# A nanobody against a Rhodovibrio RidA family protein

The nanobody covered a helical face of the target, a RidA family protein from Rhodovibrio, along with the neighbouring loops. This surface mixed small and hydrophobic side chains with a few polar ones. All structures and binding effects here were computed, and none of the binders was made or assayed.

Target sequence: MERLRDPELDTGTTPLSHAVIDDRYVFVSGLVVADTPAAATALGDVATETQAVMTALATLLGRLDLSLAHVVRVTAHLRDLAEMPAFDRAYAAFFPNGQYPARTCVEVARLVGDCRVEITATARRH

Starting nanobody: DVQLVESGGGLVQPGGSLRLSCAASESIFEDYVDAWYRQGPGEQRELVAVIFPDGHTLYADSVKGRFTISRDNAKNMVYLLMSNLRPEDTAVYYCNRLGSGPWGQGTQVTVSS

A model of the two together, with the target as the first chain:
Amino acid sequence: MERLRDPELDTGTTPLSHAVIDDRYVFVSGLVVADTPAAATALGDVATETQAVMTALATLLGRLDLSLAHVVRVTAHLRDLAEMPAFDRAYAAFFPNGQYPARTCVEVARLVGDCRVEITATARRH
Amino acid sequence: DVQLVESGGGLVQPGGSLRLSCAASESIFEDYVDAWYRQGPGEQRELVAVIFPDGHTLYADSVKGRFTISRDNAKNMVYLLMSNLRPEDTAVYYCNRLGSGPWGQGTQVTVSS
Repeated sequence: MERLRDPELDTGTTPLSHAVIDDRYVFVSGLVVADTPAAATALGDVATETQAVMTALATLLGRLDLSLAHVVRVTAHLRDLAEMPAFDRAYAAFFPNGQYPARTCVEVARLVGDCRVEITATARRH
Repeated sequence: DVQLVESGGGLVQPGGSLRLSCAASESIFEDYVDAWYRQGPGEQRELVAVIFPDGHTLYADSVKGRFTISRDNAKNMVYLLMSNLRPEDTAVYYCNRLGSGPWGQGTQVTVSS
């Protein structure tokens, strides 16, 4: 079992691994735009946050020679479910053949860094 | 899956420019998210630039103002225009359609000091 620290994610001293990897699965910690290089330009808008977070997820999986096509489960946390149509439009662009992972999407009271979106993902390696 | 093939790498002096090309095997689609990544010697592959279907772009901080990602749907091409190159830009550059399959072989860019 391997624990990954992604060099492009800044989570400071928060007690987490960016991913945990076993023979079968990759468990990716919740991603928010505030931890990515795009924080200064994307924060505060659900569509641009989703673009940045999904890009960060794809980049992390790419380090393992995986892609978003390997994602089997997504949990999406939104600050405001009224913004879900905008979230979905940005999110769907990352699955161009319509092959979506299983997903739960809920409204939450607050997210780290005052973000509007957090995405947690599980990928299957094989 | 759409296959992407990188080209246009080479040896260049500091301060120089190169344009990398990425040929898509299938037609023009604004529904894709296309990206350039790079991997330096002994380093992990890192994101360089992304272009989204709506035309928005994202850049790594280390390349902002120097690199420009673009897409020509008529030619099925994604480009990376690299200007004011530095030795730390030396890497193998890969294009990838996010959400798609395996990585290609990439194109080597070497910036000699």

Residues were numbered sequentially along each chain, without an antibody numbering scheme. Every substitution was in the binder, and each mutant was compared with the working design, the best one up to that point.

## CDR3 and the surface around target F94

The first mutant combined V33→M in CDR1 with G99→L in CDR3. V33 had rested against target A93 and F94, while G99 only grazed target L68, A69 and F94. The predicted effect was strongly negative, and the complex could not be modelled reliably. Both substitutions added bulk near target F94, so crowding was plausible, though either could have been responsible.

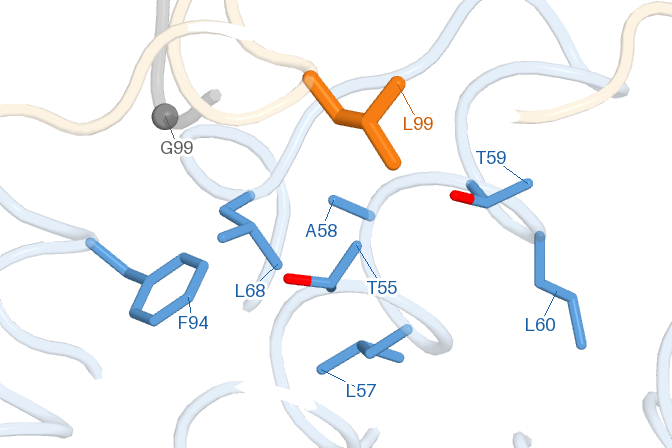
G99→L overlaid on the working design's pose near target A58, L68 and F94, with the old side chain gray, the new one orange and target residues blue. Only one of the repeated predictions is pictured each time, with dashes for its possible hydrogen bonds; the text counts only contacts that most of the models share.

L98→I was paired with G99→Q. L98 had sat against target T55, A58 and F94, beside the lightly touching glycine. The modelled interaction was essentially unchanged, and the starting design stayed. I98 kept the leucine's partners, and Q99 reached target A69 and P96. Binder V33 gained a backbone hydrogen bond with target A93, but framework Y37 and L47 lost contact with target T59 and T55, so gains and losses may have cancelled. Position 99 evidently had room for a side chain in this setting.

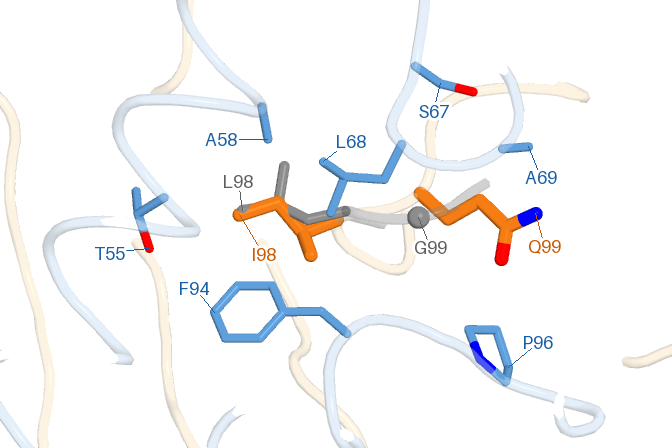
L98→I and G99→Q with target T55, A58, A69, F94 and P96.

Next came L98→R with G101→Y, replacing the leucine on target T55, A58 and F94 and a glycine that brushed target S67. The modelled interaction became much weaker, with no dependable binding position. A charged arginine probably suited this largely nonpolar patch poorly, although the tyrosine could also have disturbed the loop.

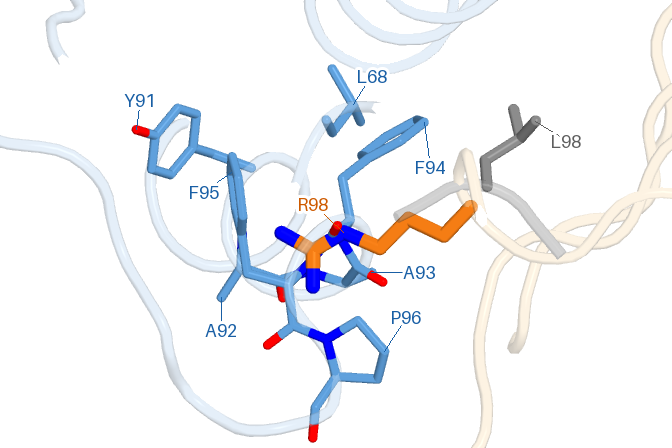
L98→R superimposed on the working design's pose, near target L68, A93 and F94.

Another mutant joined F52→M in CDR2 to L98→I. F52 had lain against target Q51 and F94, sharing the latter with L98. The predicted effect was negative by a wide margin. M52 still touched both partners, and I98 contacted target A58, L68 and F94. Since isoleucine had been tolerated at 98 in another pairing, suspicion fell on the methionine, whose flexible chain may have fitted less well than a flat, rigid ring.

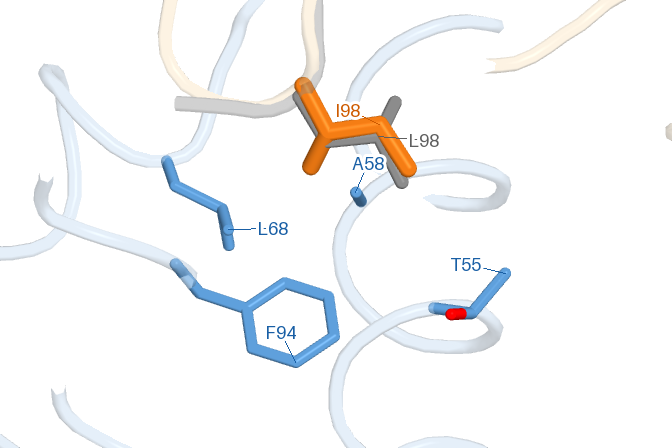
L98→I among target T55, A58, L68 and F94.

D31→E and L98→S altered a CDR1 residue at the edge of target A93 and, again, the leucine on target T55, A58 and F94. The predicted effect was neutral, and neither was kept. E31 remained peripheral, and S98 touched only target F94. Backbone hydrogen bonds formed from binder V33 to target A93 and from binder G99 to target L68, while those from binder Y37 and S100 disappeared. This rearrangement may have compensated for the smaller side chain.

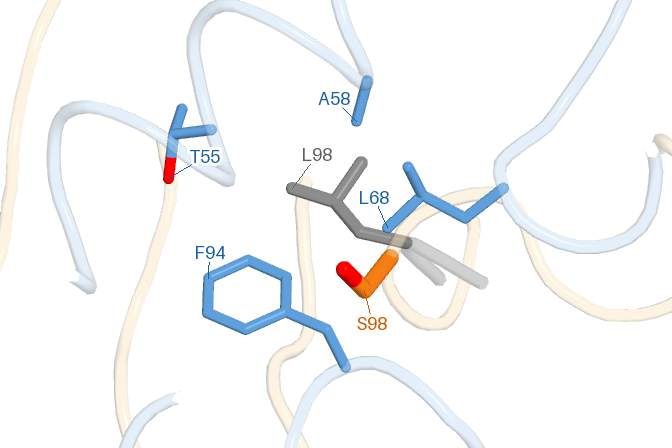
L98→S with target T55, A58, L68 and F94.

D34→M was combined with S100→Y. D34 had no stable target contact, and S100 made a backbone hydrogen bond to target S67. The modelled interaction got stronger, and this mutant became the working design. Y100 lay against target L68, A69 and P96 and hydrogen-bonded to the backbone of target F94, while M34 made no lasting contact.

The binder also shifted. Its Y32 and V33 gained hydrogen bonds to the backbones of target N97 and A93, and its R97 met target P96. Framework Y37 left target T59, and framework E46 moved away from the like-charged target E8. Tyrosine, offering a broad ring and a polar tip, was the likelier contributor, but an internal effect of M34 could not be excluded.

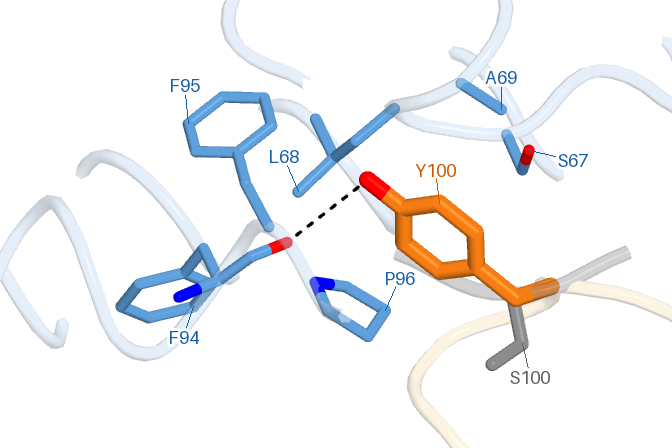
S100→Y beside target S67, L68, A69, F94 and P96.

## CDR1, CDR3 and the target loops

I28→N and Y32→I both fell in CDR1. I28 had no persistent partner, whereas Y32 touched target F95 and P96 and hydrogen-bonded to the backbone of target N97. The predicted effect was positive, and both were carried forward. I32 retained only the contact with target P96, and N28 formed no stable one, so the contacts did not explain the gain. The loop itself may have preferred the new residues.

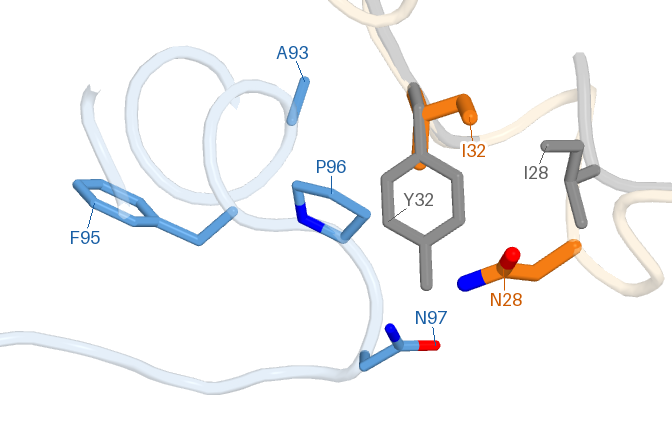
Y32→I and I28→N near target F95, P96 and N97.

E30→S and G101→P replaced two residues that had no steady hold on the target. Their modelled interaction was stronger, making this the new working design. S30 still lacked a partner and P101 only skimmed target S67, while binder L58 gained contact with target A52. Proline restricts backbone motion and may have steadied CDR3 beside Y100, though its effect was not separated from the serine's.

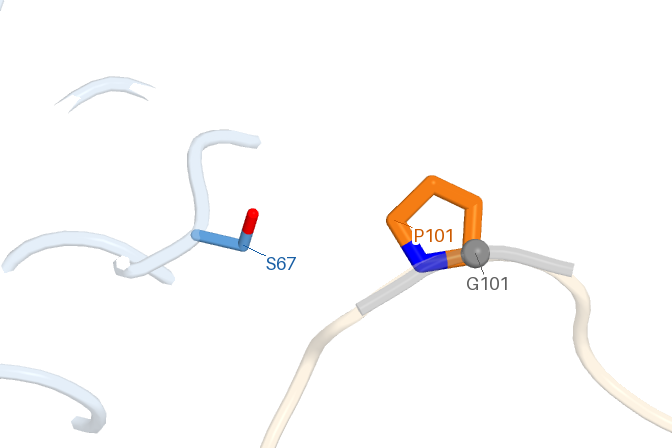
G101→P next to target S67.

S30→G came with Y100→S. S30 had no regular partner; Y100 had covered target L68, A69 and P96 and bonded to the target F94 backbone. A large negative effect was predicted. G30 made no steady contact, and S100 merely brushed target S67. Losing both the ring and its hydrogen bond was the most direct explanation, although glycine might also have loosened CDR1.

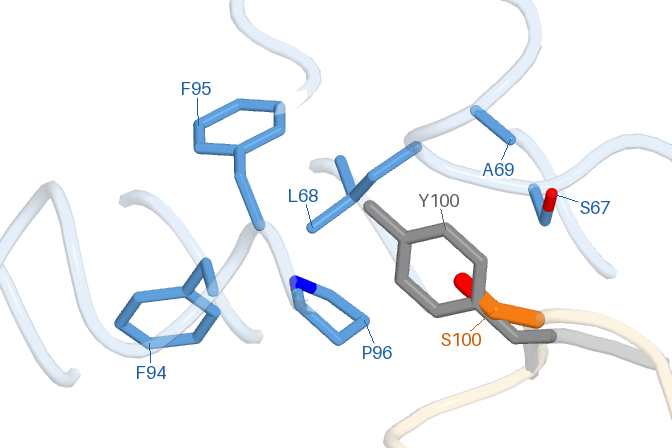
Y100→S with target S67, L68, A69, F94 and P96.

## CDR2 and its neighbours on the target helices

V33→I was tried with D54→L. V33 had pressed on target A93 and F94 and shared a backbone hydrogen bond with A93, while D54 hydrogen-bonded to target Q51. The modelled interaction weakened sharply. I33 kept the packing but lost the bond, and L54 had no stable partner. Binder I32, P53 and L58 also lost contacts with target P96, A93 and A52. Leucine could not replace aspartate's polar interaction, and the larger residue at 33 may have pushed the backbones apart.

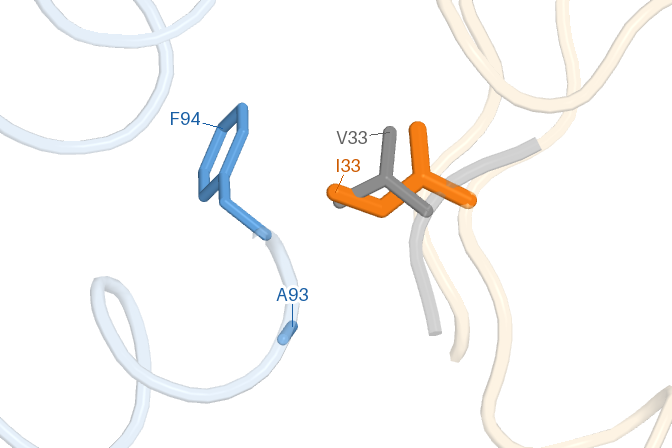
V33→I against target A93 and F94.

I32→A and F52→L shrank the side chains resting on target P96 and on target Q51 and F94, respectively. Here the predicted effect was strongly negative. A32 no longer reached the target, although L52 kept both partners. Binder V33 lost its backbone hydrogen bond, and binder H56 lost its packing on target T48 and its bond to target Q51. As with M52, a nonaromatic residue may have supported CDR2 poorly, but the alanine could have shared the blame.

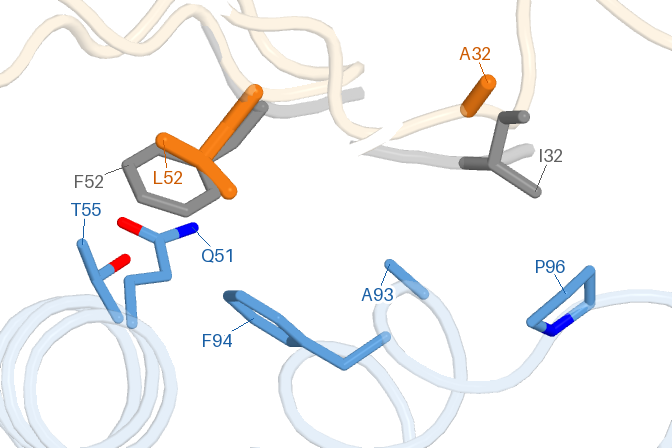
F52→L and I32→A with target Q51, F94 and P96.

L58→S accompanied Y100→S. Binder L58 had leaned on target A52 and T55, and Y100 on target L68, A69 and P96, with its bond to the F94 backbone. This pair gave a far weaker modelled interaction. S58 lost steady contact, S100 only grazed target S67 and A69, and binder H56 let go of target Q51. Nonpolar surface had been removed at two separate sites, probably leaving both poorly covered.

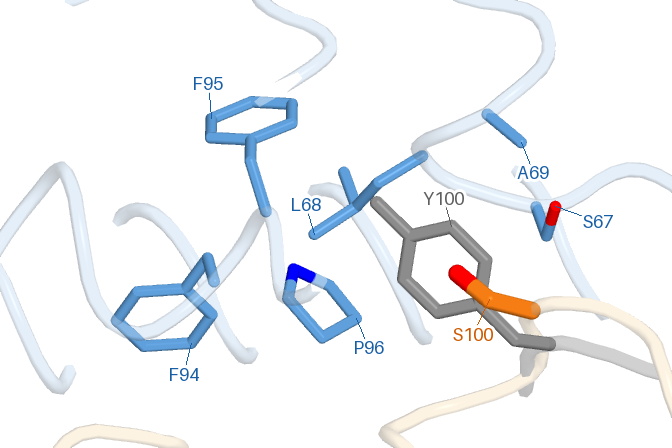
Y100→S near target S67, L68, A69 and P96.

I32→T and L98→F changed the residues lying on target P96 and on target T55, A58 and F94. The predicted effect proved heavily negative. T32 still touched the proline, and F98 added target L68 to the leucine's partners, while binder L58 lost target A52. The contacts gave no clear cause. The ring may have been too bulky, or threonine too polar for the proline.

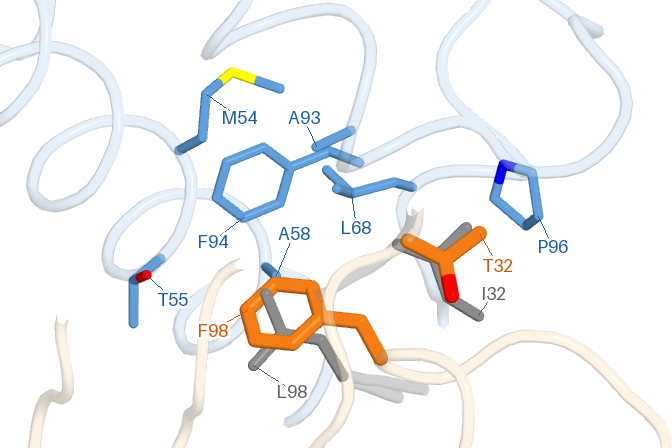
L98→F and I32→T among target T55, A58, L68, F94 and P96.

S27→T was paired with L58→M. S27 had no steady partner, and binder L58 touched target A52 and T55. The modelled interaction held about level, and the working design stayed. T27 made no lasting contact, and M58 kept both of the leucine's, suggesting that this site accepted more than one hydrophobic shape.

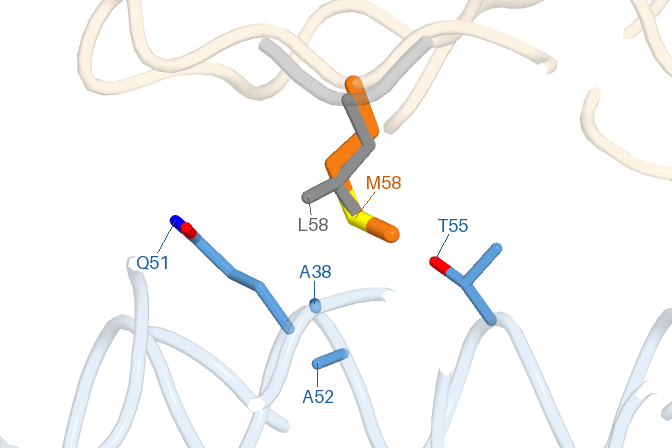
Binder L58→M beside target Q51, A52 and T55.

## The edges of the interface

D54→F and Y100→L replaced the hydrogen-bond partner of target Q51 and the tyrosine spanning target L68, A69, P96 and the F94 backbone. The predicted effect was severely negative, and no trustworthy arrangement of the complex emerged. Neither new side chain could form a hydrogen bond, so hydrophobic bulk alone was probably inadequate at one or both sites.

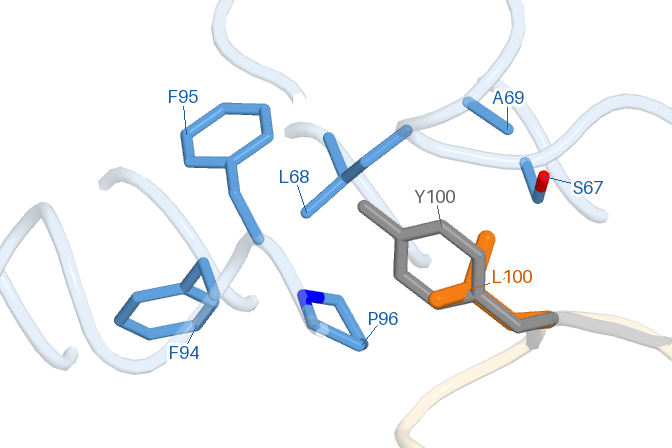
Y100→L placed on the working design's pose near target L68, A69, F94 and P96.

H56→S was combined with Y100→D. H56 had lain on target T48 and Q51 and hydrogen-bonded to Q51, while Y100 occupied its site by target L68, A69, F94 and P96. The modelled interaction was much weaker. S56 kept the bond without the packing, D100 bonded to target S67 instead, and binder L58 lost target A52. Hydrogen bonds apparently could not make up for the surface that the two rings had covered.

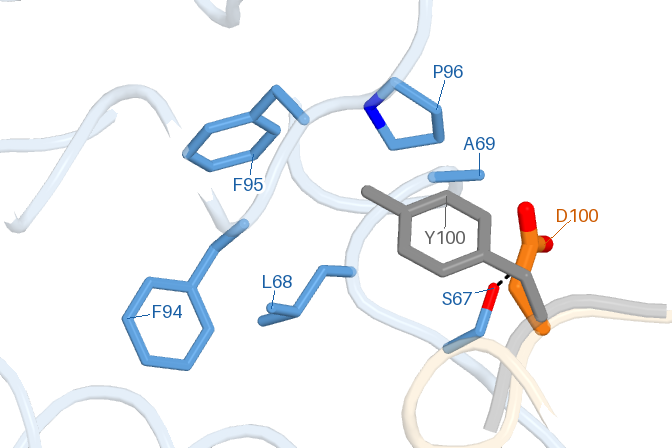
Y100→D with target S67, L68, A69, F94 and P96.

S27→P and N28→Q affected a residue without a stable partner and one that lightly touched target N97. The predicted effect was negligible, and neither was adopted. P27 made no steady contact and Q28 still only skimmed target N97, consistent with a tolerant rim. Binder L58 lost target A52 here too, so that contact seemed dispensable.

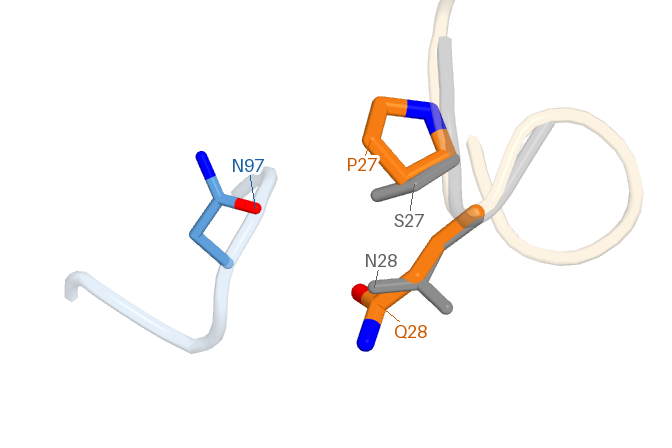
N28→Q and S27→P near target N97.

## The interface as a whole

The best design carried I28→N, E30→S, Y32→I, D34→M, S100→Y and G101→P. Its modelled interaction was far stronger than that of the starting nanobody, and its interface was predicted with confidence.

Final nanobody: DVQLVESGGGLVQPGGSLRLSCAASESNFSDIVMAWYRQGPGEQRELVAVIFPDGHTLYADSVKGRFTISRDNAKNMVYLLMSNLRPEDTAVYYCNRLGYPPWGQGTQVTVSS

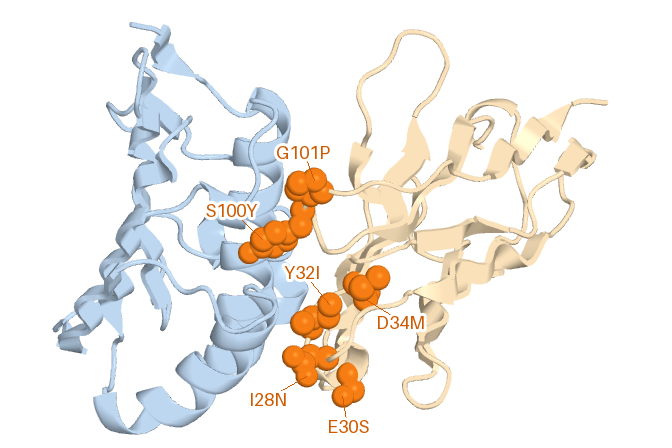
The final complex, with the target pale blue, the binder pale orange and the side chains that differ from the start as orange spheres.

The predictions favored a binder that surrounded target F94 with well-fitted nonpolar side chains, though paired substitutions left individual contributions uncertain. The clearest preference was for tyrosine at binder position 100, covering target L68, A69 and P96 while bonding to the F94 backbone. Binder V33 supplied a compact side chain and a backbone bond at target A93, with I32 on target P96. At binder position 98, leucine suited target T55, A58 and F94, and isoleucine and serine were tolerated in the earlier pose.

In CDR2, the predictions favored aromatic F52 on target Q51 and F94, P53 against target A93, and polar D54 and H56 bonding to target Q51. Leucine or methionine served at binder position 58. Changes to avoid, each seen only alongside another, were replacing Y100 or F52, enlarging V33, making position 54 hydrophobic, shrinking positions 32, 56 or 58, and putting arginine or phenylalanine at 98.